# Side-chain swaps in a minibinder against cytochrome c

The starting design was a helical minibinder of 69 residues, modelled against a cytochrome c from Alphaproteobacteria.

Target sequence: MKTLLTLIGLLMGFAMTQASAVELKPDDKATIAKGKSVYKSQCAACHGFRLRGQRNWRVRKPDGKLPAPPHDKSGHTWHHSSKQLFELTKFGPKALIGGNYQTDMPGYKDILSDEEIIAVLSYIKSTWPQKIRERHDAVDHKH

Starting binder sequence: MIEEIIEKLEFIKRELAEVTDIAPGQEESVEIIEEFLNKVRAMGSDEAKEYIEHTMYKKYSMLLHLLYI

The predicted pose of the binder on its target:
């Protein structure tokens, strides 16, 4: 768990130093259309076409890995800053959490461009109820 | 830093409270945050670091969702 504490400290410091580096565009039709296409091809098999994640996503599978969580209002995606979501997608959960963390989710740095990562996150945010989008905006301003 | 984790979780708890009418099921997340914060606040800094390391893998997998994924 040393790695988790190190990653938490790094993420907090990184988020504070990079607060305006990543901007999602959940109201831009072209960005959303690109993001939906990326989501369908790269994300939906695990996170669901309706963004609802896998069954029992809060509970570790027998192999010890967490199932793919929802990306809708019922999950925790909207609690994370745009920068954290971008880094999670680009580098993968293992890179952020560290240690011996086991996951089926890859980093996408060699599969998706930064623009495509921003597009898919913009698409996800565009699906949230307005109140949830507003709370995510508050997360971005705080961090 | 333990203080940064505490601050982030307190913020998330407040945000969850604002949306309980449209995002049911987040009450469990609030309870997990409160249980964790109560435990950690009773500890010294080094003890809290060790507790977080042990707990994140074994007891509170939801903290991974709340903080990271």
């Amino acid at each position: 768990m040393k790695t988790l504490l190190t990653l938490i400290g790094l993420l907090m410091g990184f988020a504070m130093t990079q607060a305006s580096a990543v901007e999602l565009k959940p109201d831009d039709k072209a960005t959303i259309a690109k993001g939906k296409s990326v989501y369908k091809s790269q994300c939906a098999a695990c996170h669901g076409f309706r963004l609802r994640g896998q069954r029992n996503w809060r509970v570790r599978k027998p192999d010890g890995k967490l199932p793919a969580p929802p990306h809708d209002k019922s999950g925790h995606t909207w609690h994370h800053s745009s920068k954290q979501l971008f880094e999670l997608t680009k580098f993968g959960p293992k890179a952020l959490i560290g240690g011996n963390y086991q996951t089926d989710m890859p980093g996408y740095k060699d599969i998706l461009s930064d623009e495509e990562i921003i597009a898919v996150l913009s698409y996800i945010k565009s699906t949230w109820p307005q109140k949830i989008r507003e709370r995510h905006d508050a997360v971005d301003h705080k961090h | 830093m333990i203080e940064e984790i505490i601050e982030k979780l307190e913020f998330i708890k407040r945000e969850l409270a604002e949306v309980t009418d449209i995002a049911p099921g987040q009450e469990e997340s609030v309870e997990i945050i409160e249980e964790f914060l109560n435990k950690v606040r009773a500890m010294g800094s080094d003890e809290a670091k060790e507790y977080i390391e042990h707990t994140m893998y074994k007891k509170y997998s939801m903290l991974l969702h709340l903080l990271y994924i």

The structures and effects described here are model predictions, and none has been checked by experiment.

Along the binder's first helix, F11 lay against target V139 and K142, while L16 and V19 met target W78. Binder E7, E15 and D21 formed salt bridges with target K142, R135 and K131, respectively. The second helix offered hydrogen bonds from Q26 and S29 to the target's S74–H76 stretch, and the third reached target R60 through the backbone of Y57. The fourth lay across target W57, L66, P69 and I97.

Each design was made from the running best and compared with it. Swaps were carried forward only when a design became the new running best.

## 1. M56N

M56N was predicted to destabilize the complex severely, and the binder no longer had a reliable placement. M56, in the third helix, had made no lasting contact with the target, so interface contacts do not explain the loss. A small polar residue may have supported the binder's own fold less well than methionine.

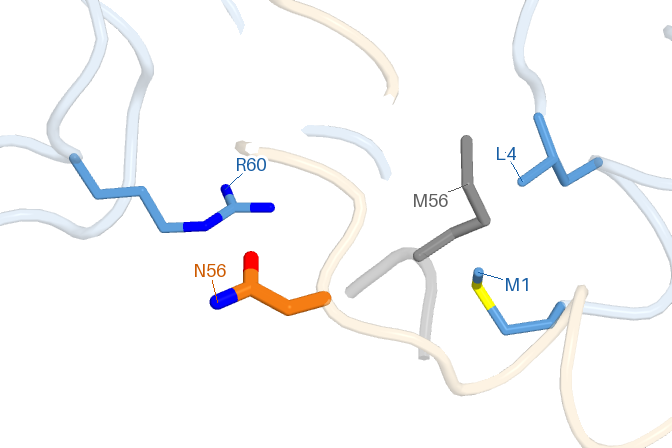
M56N laid onto the earlier pose near target M1, L4 and R60, with the old side chain gray, the new one orange and the target blue. Only one of the repeated predictions is pictured each time, with dashes for its possible hydrogen bonds; the text counts only contacts that most of the models share.

## 2. Q26P

With Q26P, the modelled interaction got much weaker. The glutamine in the second helix had hydrogen-bonded to the backbone of target S74, whereas the variant could not be positioned with confidence. Proline cannot supply that side-chain bond and can distort a helix, and either could have contributed.

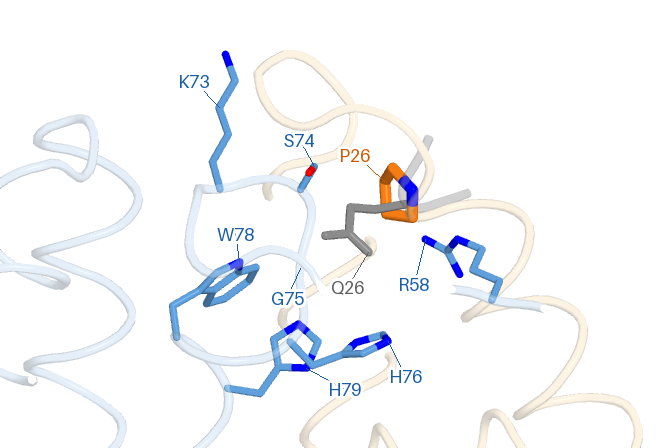
Q26P beside target R58, K73, S74, G75 and H76.

## 3. E18N

E18N came out far behind in the prediction, with its pose uncertain. In the first helix, E18 had rested against target R135 and bonded through its backbone to target K131. Asparagine is shorter, uncharged and less suited to helices, so it probably matched this basic patch poorly.

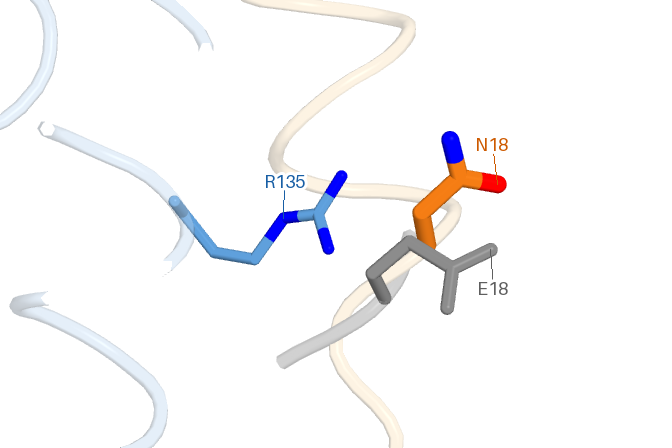
E18N laid onto the earlier pose beside target R135.

## 4. E7Q/I52V/M56T

The modelled interface deteriorated sharply with E7Q/I52V/M56T, leaving no dependable arrangement of the chains. E7Q removed the charge behind the first helix's salt bridge to target K142. The other swaps put helix-disfavoring, β-branched residues at third-helix positions without steady target contacts. Position 56 had again lost its methionine, but the blame cannot be assigned to one swap.

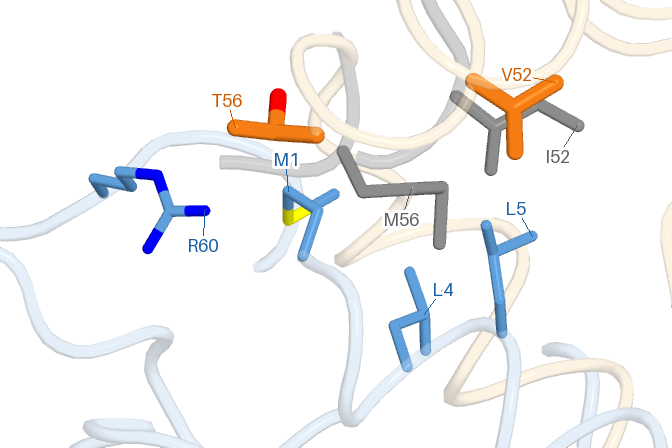
M56T and I52V laid onto the earlier pose near target M1, L4, L5 and R60.

## 5. V19A/Q26M/H65L

V19A/Q26M/H65L was expected to reduce affinity, and its placement was doubtful. Binder V19 had touched target W78, K131, I132 and R135, and Q26 had bonded to target S74. In the fourth helix, H65 had nestled among target W57, L66 and P69. The swaps shrank a hydrophobic contact and removed polar groups together, so their separate costs are unknown.

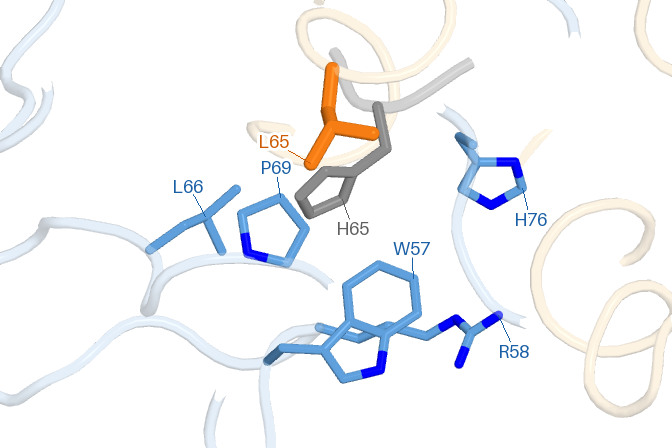
H65L among target W57, R58, L66, P69 and H76.

## 6. L67N

L67N made the modelled interaction much weaker and left the pose unresolved. This fourth-helix leucine had bonded to target Q84 through its backbone, which asparagine could also do in principle. The contact alone therefore does not explain the result, although leucine may have held the end of the helix in shape better.

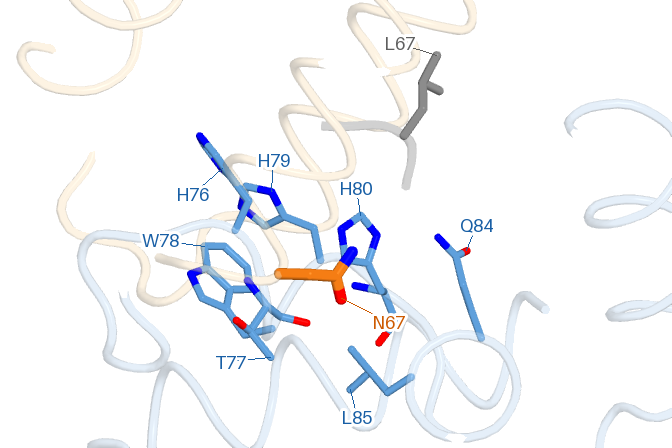
L67N laid onto the earlier pose near target H76, H79, H80 and Q84.

## 7. Y68W

Y68W left the predicted affinity essentially unchanged and was not kept. Like tyrosine, tryptophan at the end of the fourth helix lay against target I97 and bonded through its backbone to target Q84. Binder L64 gained contact with target Y101, but the larger ring brought no evident benefit.

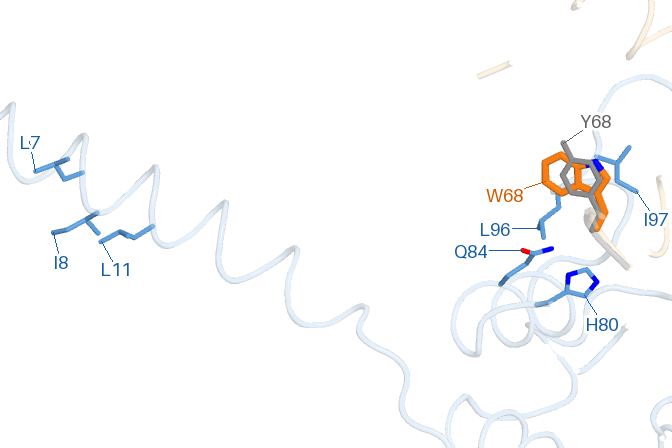
Y68W near target H80, Q84, L96 and I97.

## 8. Q26Y/K49Y/I52Y

Q26Y/K49Y/I52Y was predicted to destabilize the complex greatly, and no trustworthy pose emerged. Of the replaced binder residues, only Q26 had a steady target contact, its bond to the S74 backbone. Bulky rings at positions 49 and 52 might have disturbed the third helix, but no swap was isolated.

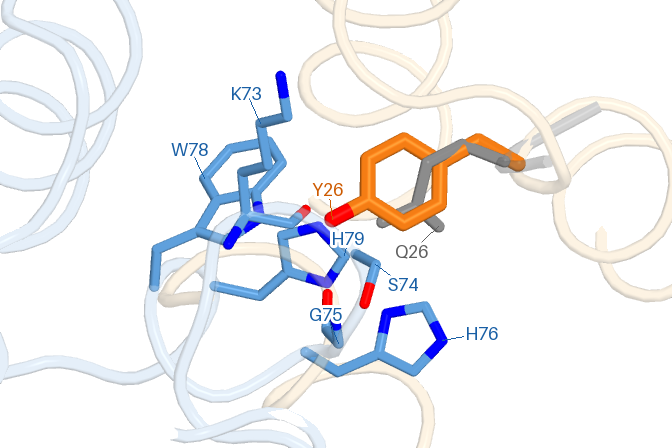
Q26Y laid onto the earlier pose beside target K73, S74, G75, H76 and W78.

## 9. S29D

S29D improved the modelled interface and became the running best. Serine in the second helix had hydrogen-bonded to target H76. Aspartate kept that bond, fitted against the same histidine and added a salt bridge to target R58, suggesting that a short acidic side chain suited this spot. Elsewhere, binder A23 met target K73, while V19 lost contact with target K131 and R135.

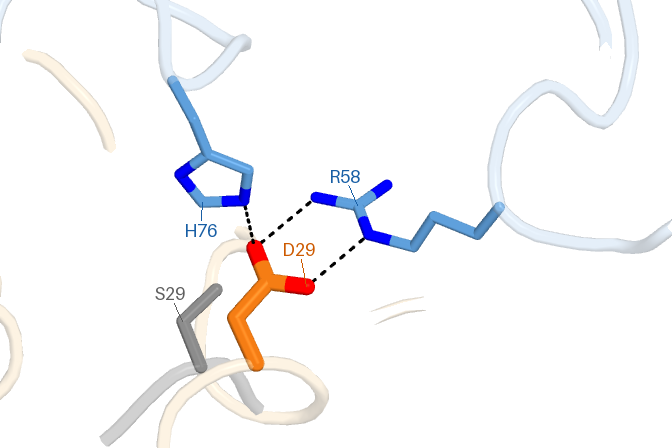
S29D with target R58 and H76.

## 10. F11Y/D21G/L66R

F11Y/D21G/L66R fell far behind in the prediction and had no well-defined placement. In the first helix, F11Y added a hydroxyl to the ring facing target V139 and K142, and D21G removed the acid paired with target K131. Binder L66R put a positive charge where leucine had touched target H76. Any of these could have been costly.

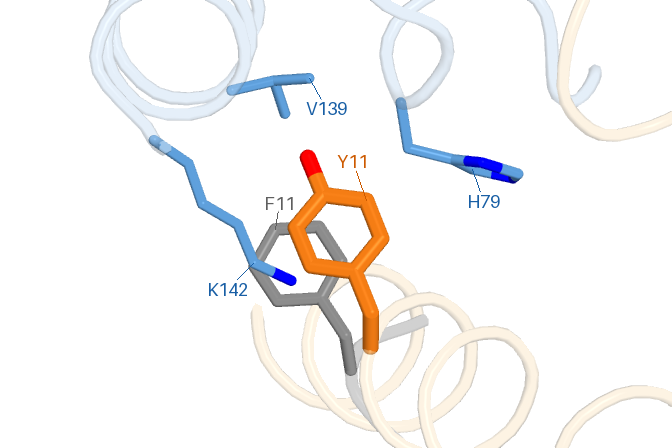
F11Y laid onto the earlier pose near target H79, V139 and K142.

## 11. A23W

A23W was expected to reduce affinity. Alanine, in the loop after the first helix, had touched target K73, and tryptophan reached target S74 as well. However, neighboring binder I22 lost its backbone hydrogen bond to K73, which suggests that the large ring shifted the loop.

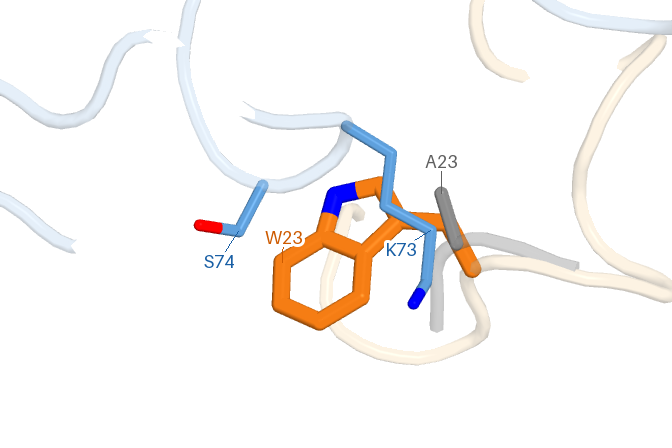
A23W beside target K73 and S74.

## 12. H65M

The modelled interaction got far weaker with H65M, and the binder's position became uncertain. In the running best, H65 had hydrogen-bonded to the backbone of target W57 while lying among target W57, L66 and P69. Methionine has neither a flat ring nor a side-chain donor, and this pocket may need both.

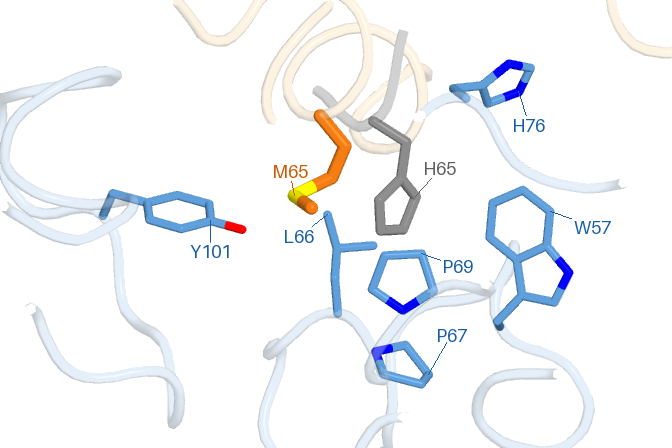
H65M laid onto the earlier pose among target W57, L66, P67 and P69.

## 13. H65Y

H65Y was predicted to stabilize the complex and joined S29D in the running best. Tyrosine preserved the histidine's contacts, including its backbone bond to target H80, and hydrogen-bonded to the backbone of target P67 as well as W57. Its hydroxyl plausibly reached farther while the ring still filled the pocket. Binder I69 lost contact with target Y101.

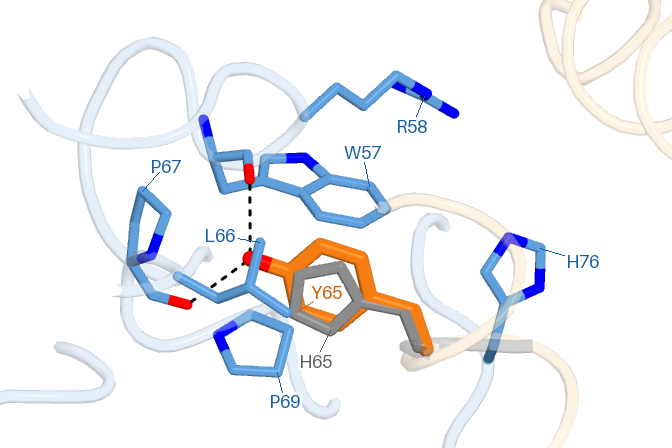
H65Y among target W57, L66, P67 and P69.

## 14. Q26Y/D29Q/K58Y

Q26Y/D29Q/K58Y came out behind in the prediction. Binder Y26 bonded to target W78 and the K73 and G75 backbone, so tyrosine could be accommodated here. Binder Q29 kept the bond to target H76 but lost the salt bridge to target R58, and binder Y58 gave up the lysine's faint contact with target R60. Binder M62 also left target W57, and I69 left target P69 and I97. The missing salt bridge is a plausible but unisolated cause.

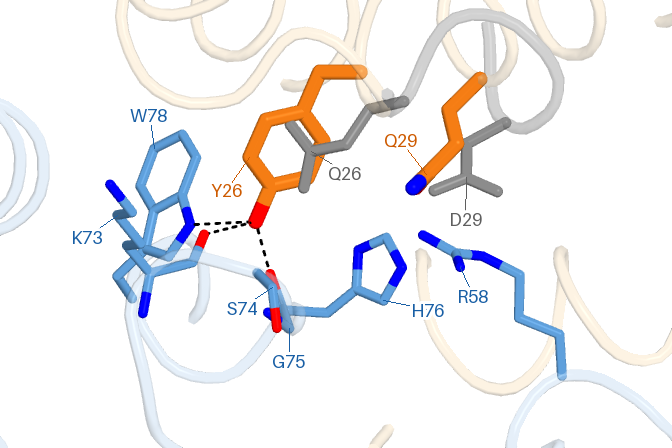
Q26Y and D29Q near target R58, K73, G75, H76 and W78.

## 15. G25D/I32V/K58E

G25D/I32V/K58E was expected to enhance affinity, and all three swaps entered the running best. In the second helix, G25 had only grazed target R58, whereas D25 bonded to it through its backbone. Position 32 remained without steady target contact, and binder E58, like the lysine, merely brushed target R60. Binder Y57 gained target Y101, while K8 lost its bond to target Q84. Added negative charge near the arginines may have helped, though no single swap can be credited.

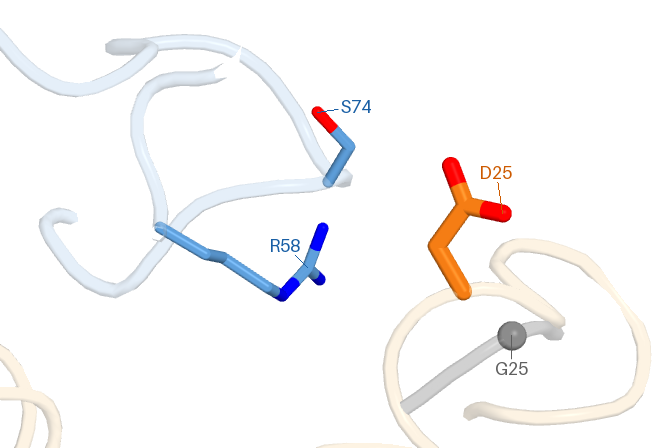
G25D beside target R58 and S74.

## 16. A23F

With A23F, the modelled interface deteriorated. Phenylalanine extended from target K73 to P129 and I132, and binder D25 gained a salt bridge to K73. Yet binder I22 lost its K73 bond and I132 contact, and D21 lost its salt bridge to target K131. As with tryptophan, the ring apparently gained contacts at its neighbors' expense.

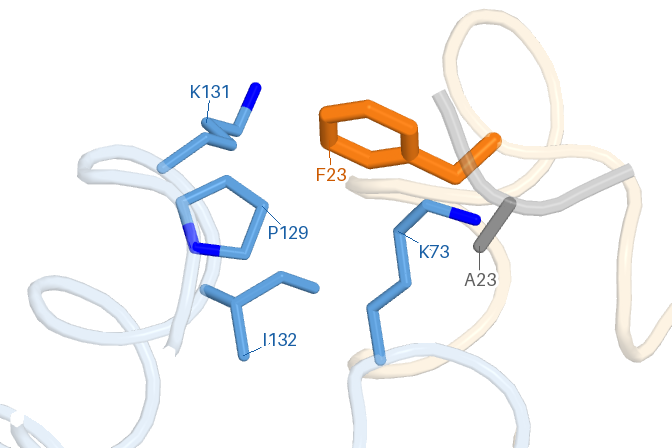
A23F among target K73, P129, K131 and I132.

## 17. Y65W

Y65W was predicted to destabilize the complex substantially. Tryptophan still touched target L66 and P69 and kept the backbone bond to target H80, but it lost contact with target W57 and the bonds to the W57 and P67 backbone. Aromatic character was evidently insufficient, probably because the bulkier ring placed its donor differently.

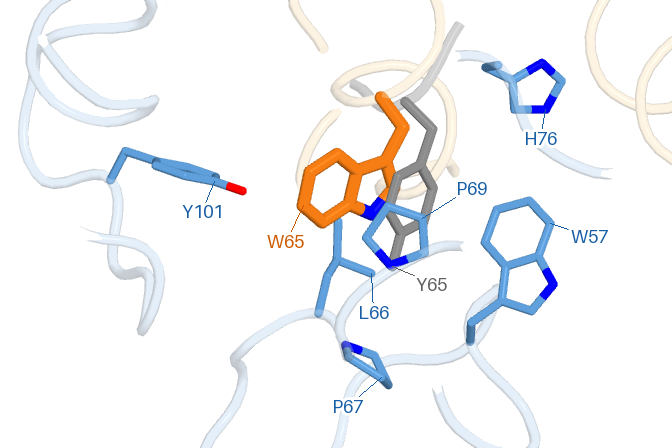
Y65W among target W57, L66, P67 and P69.

## 18. L64Y

L64Y came out about level in the prediction and was not retained. Tyrosine in the fourth helix met the same target residues as leucine: L66, I97 and Y101. Contact with Y101 was gained by binder I69 and lost by binder Y57. This hydrophobic patch seemed to accept either side chain.

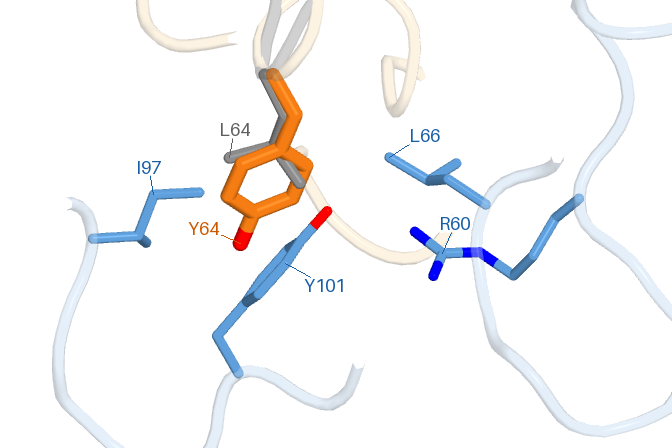
L64Y near target R60, L66, I97 and Y101.

## The resulting binder and what the target favors

The best design overall was design 15, carrying G25D/S29D/I32V/K58E/H65Y. It came out far ahead of the start in the prediction, with a confidently modelled interface.

Final binder sequence: MIEEIIEKLEFIKRELAEVTDIAPDQEEDVEVIEEFLNKVRAMGSDEAKEYIEHTMYEKYSMLLYLLYI

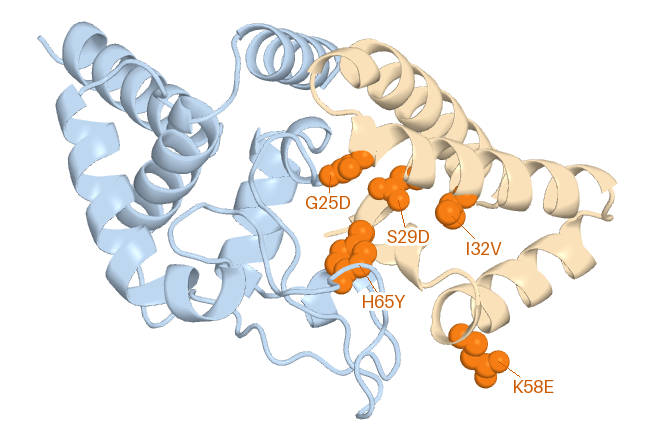
The whole final complex, with the target pale blue, the binder pale orange and the side chains that differ from the start as orange spheres.

The predictions favor two individually supported choices in the binder. Position 29 was best as aspartate, pairing with target R58 and H76. Position 65 was best as tyrosine, whose ring fitted among target W57, L66 and P69 while bonding to the target backbone; histidine served less well, and methionine and tryptophan poorly. Acids at binder positions 25 and 58 were favored only as part of a group.

The rest of the modelled interface relied on hydrophobic binder residues F11, L16, V19 and I22 along target W78, I132 and V139, with E15, E18 and D21 facing target K131 and R135. Binder Q26 bonded to the target's K73–G75 backbone, while binder positions 64 and 68 covered target I97 and tolerated larger rings without gain.

The predictions argue against bulky aromatics at binder position 23, proline at 26, and asparagine at 18, 56 or 67, even where the original side chain made little direct contact. Added contacts did not by themselves improve a design, and the best single swaps were those that kept a residue's existing bonds while adding a well-placed polar one.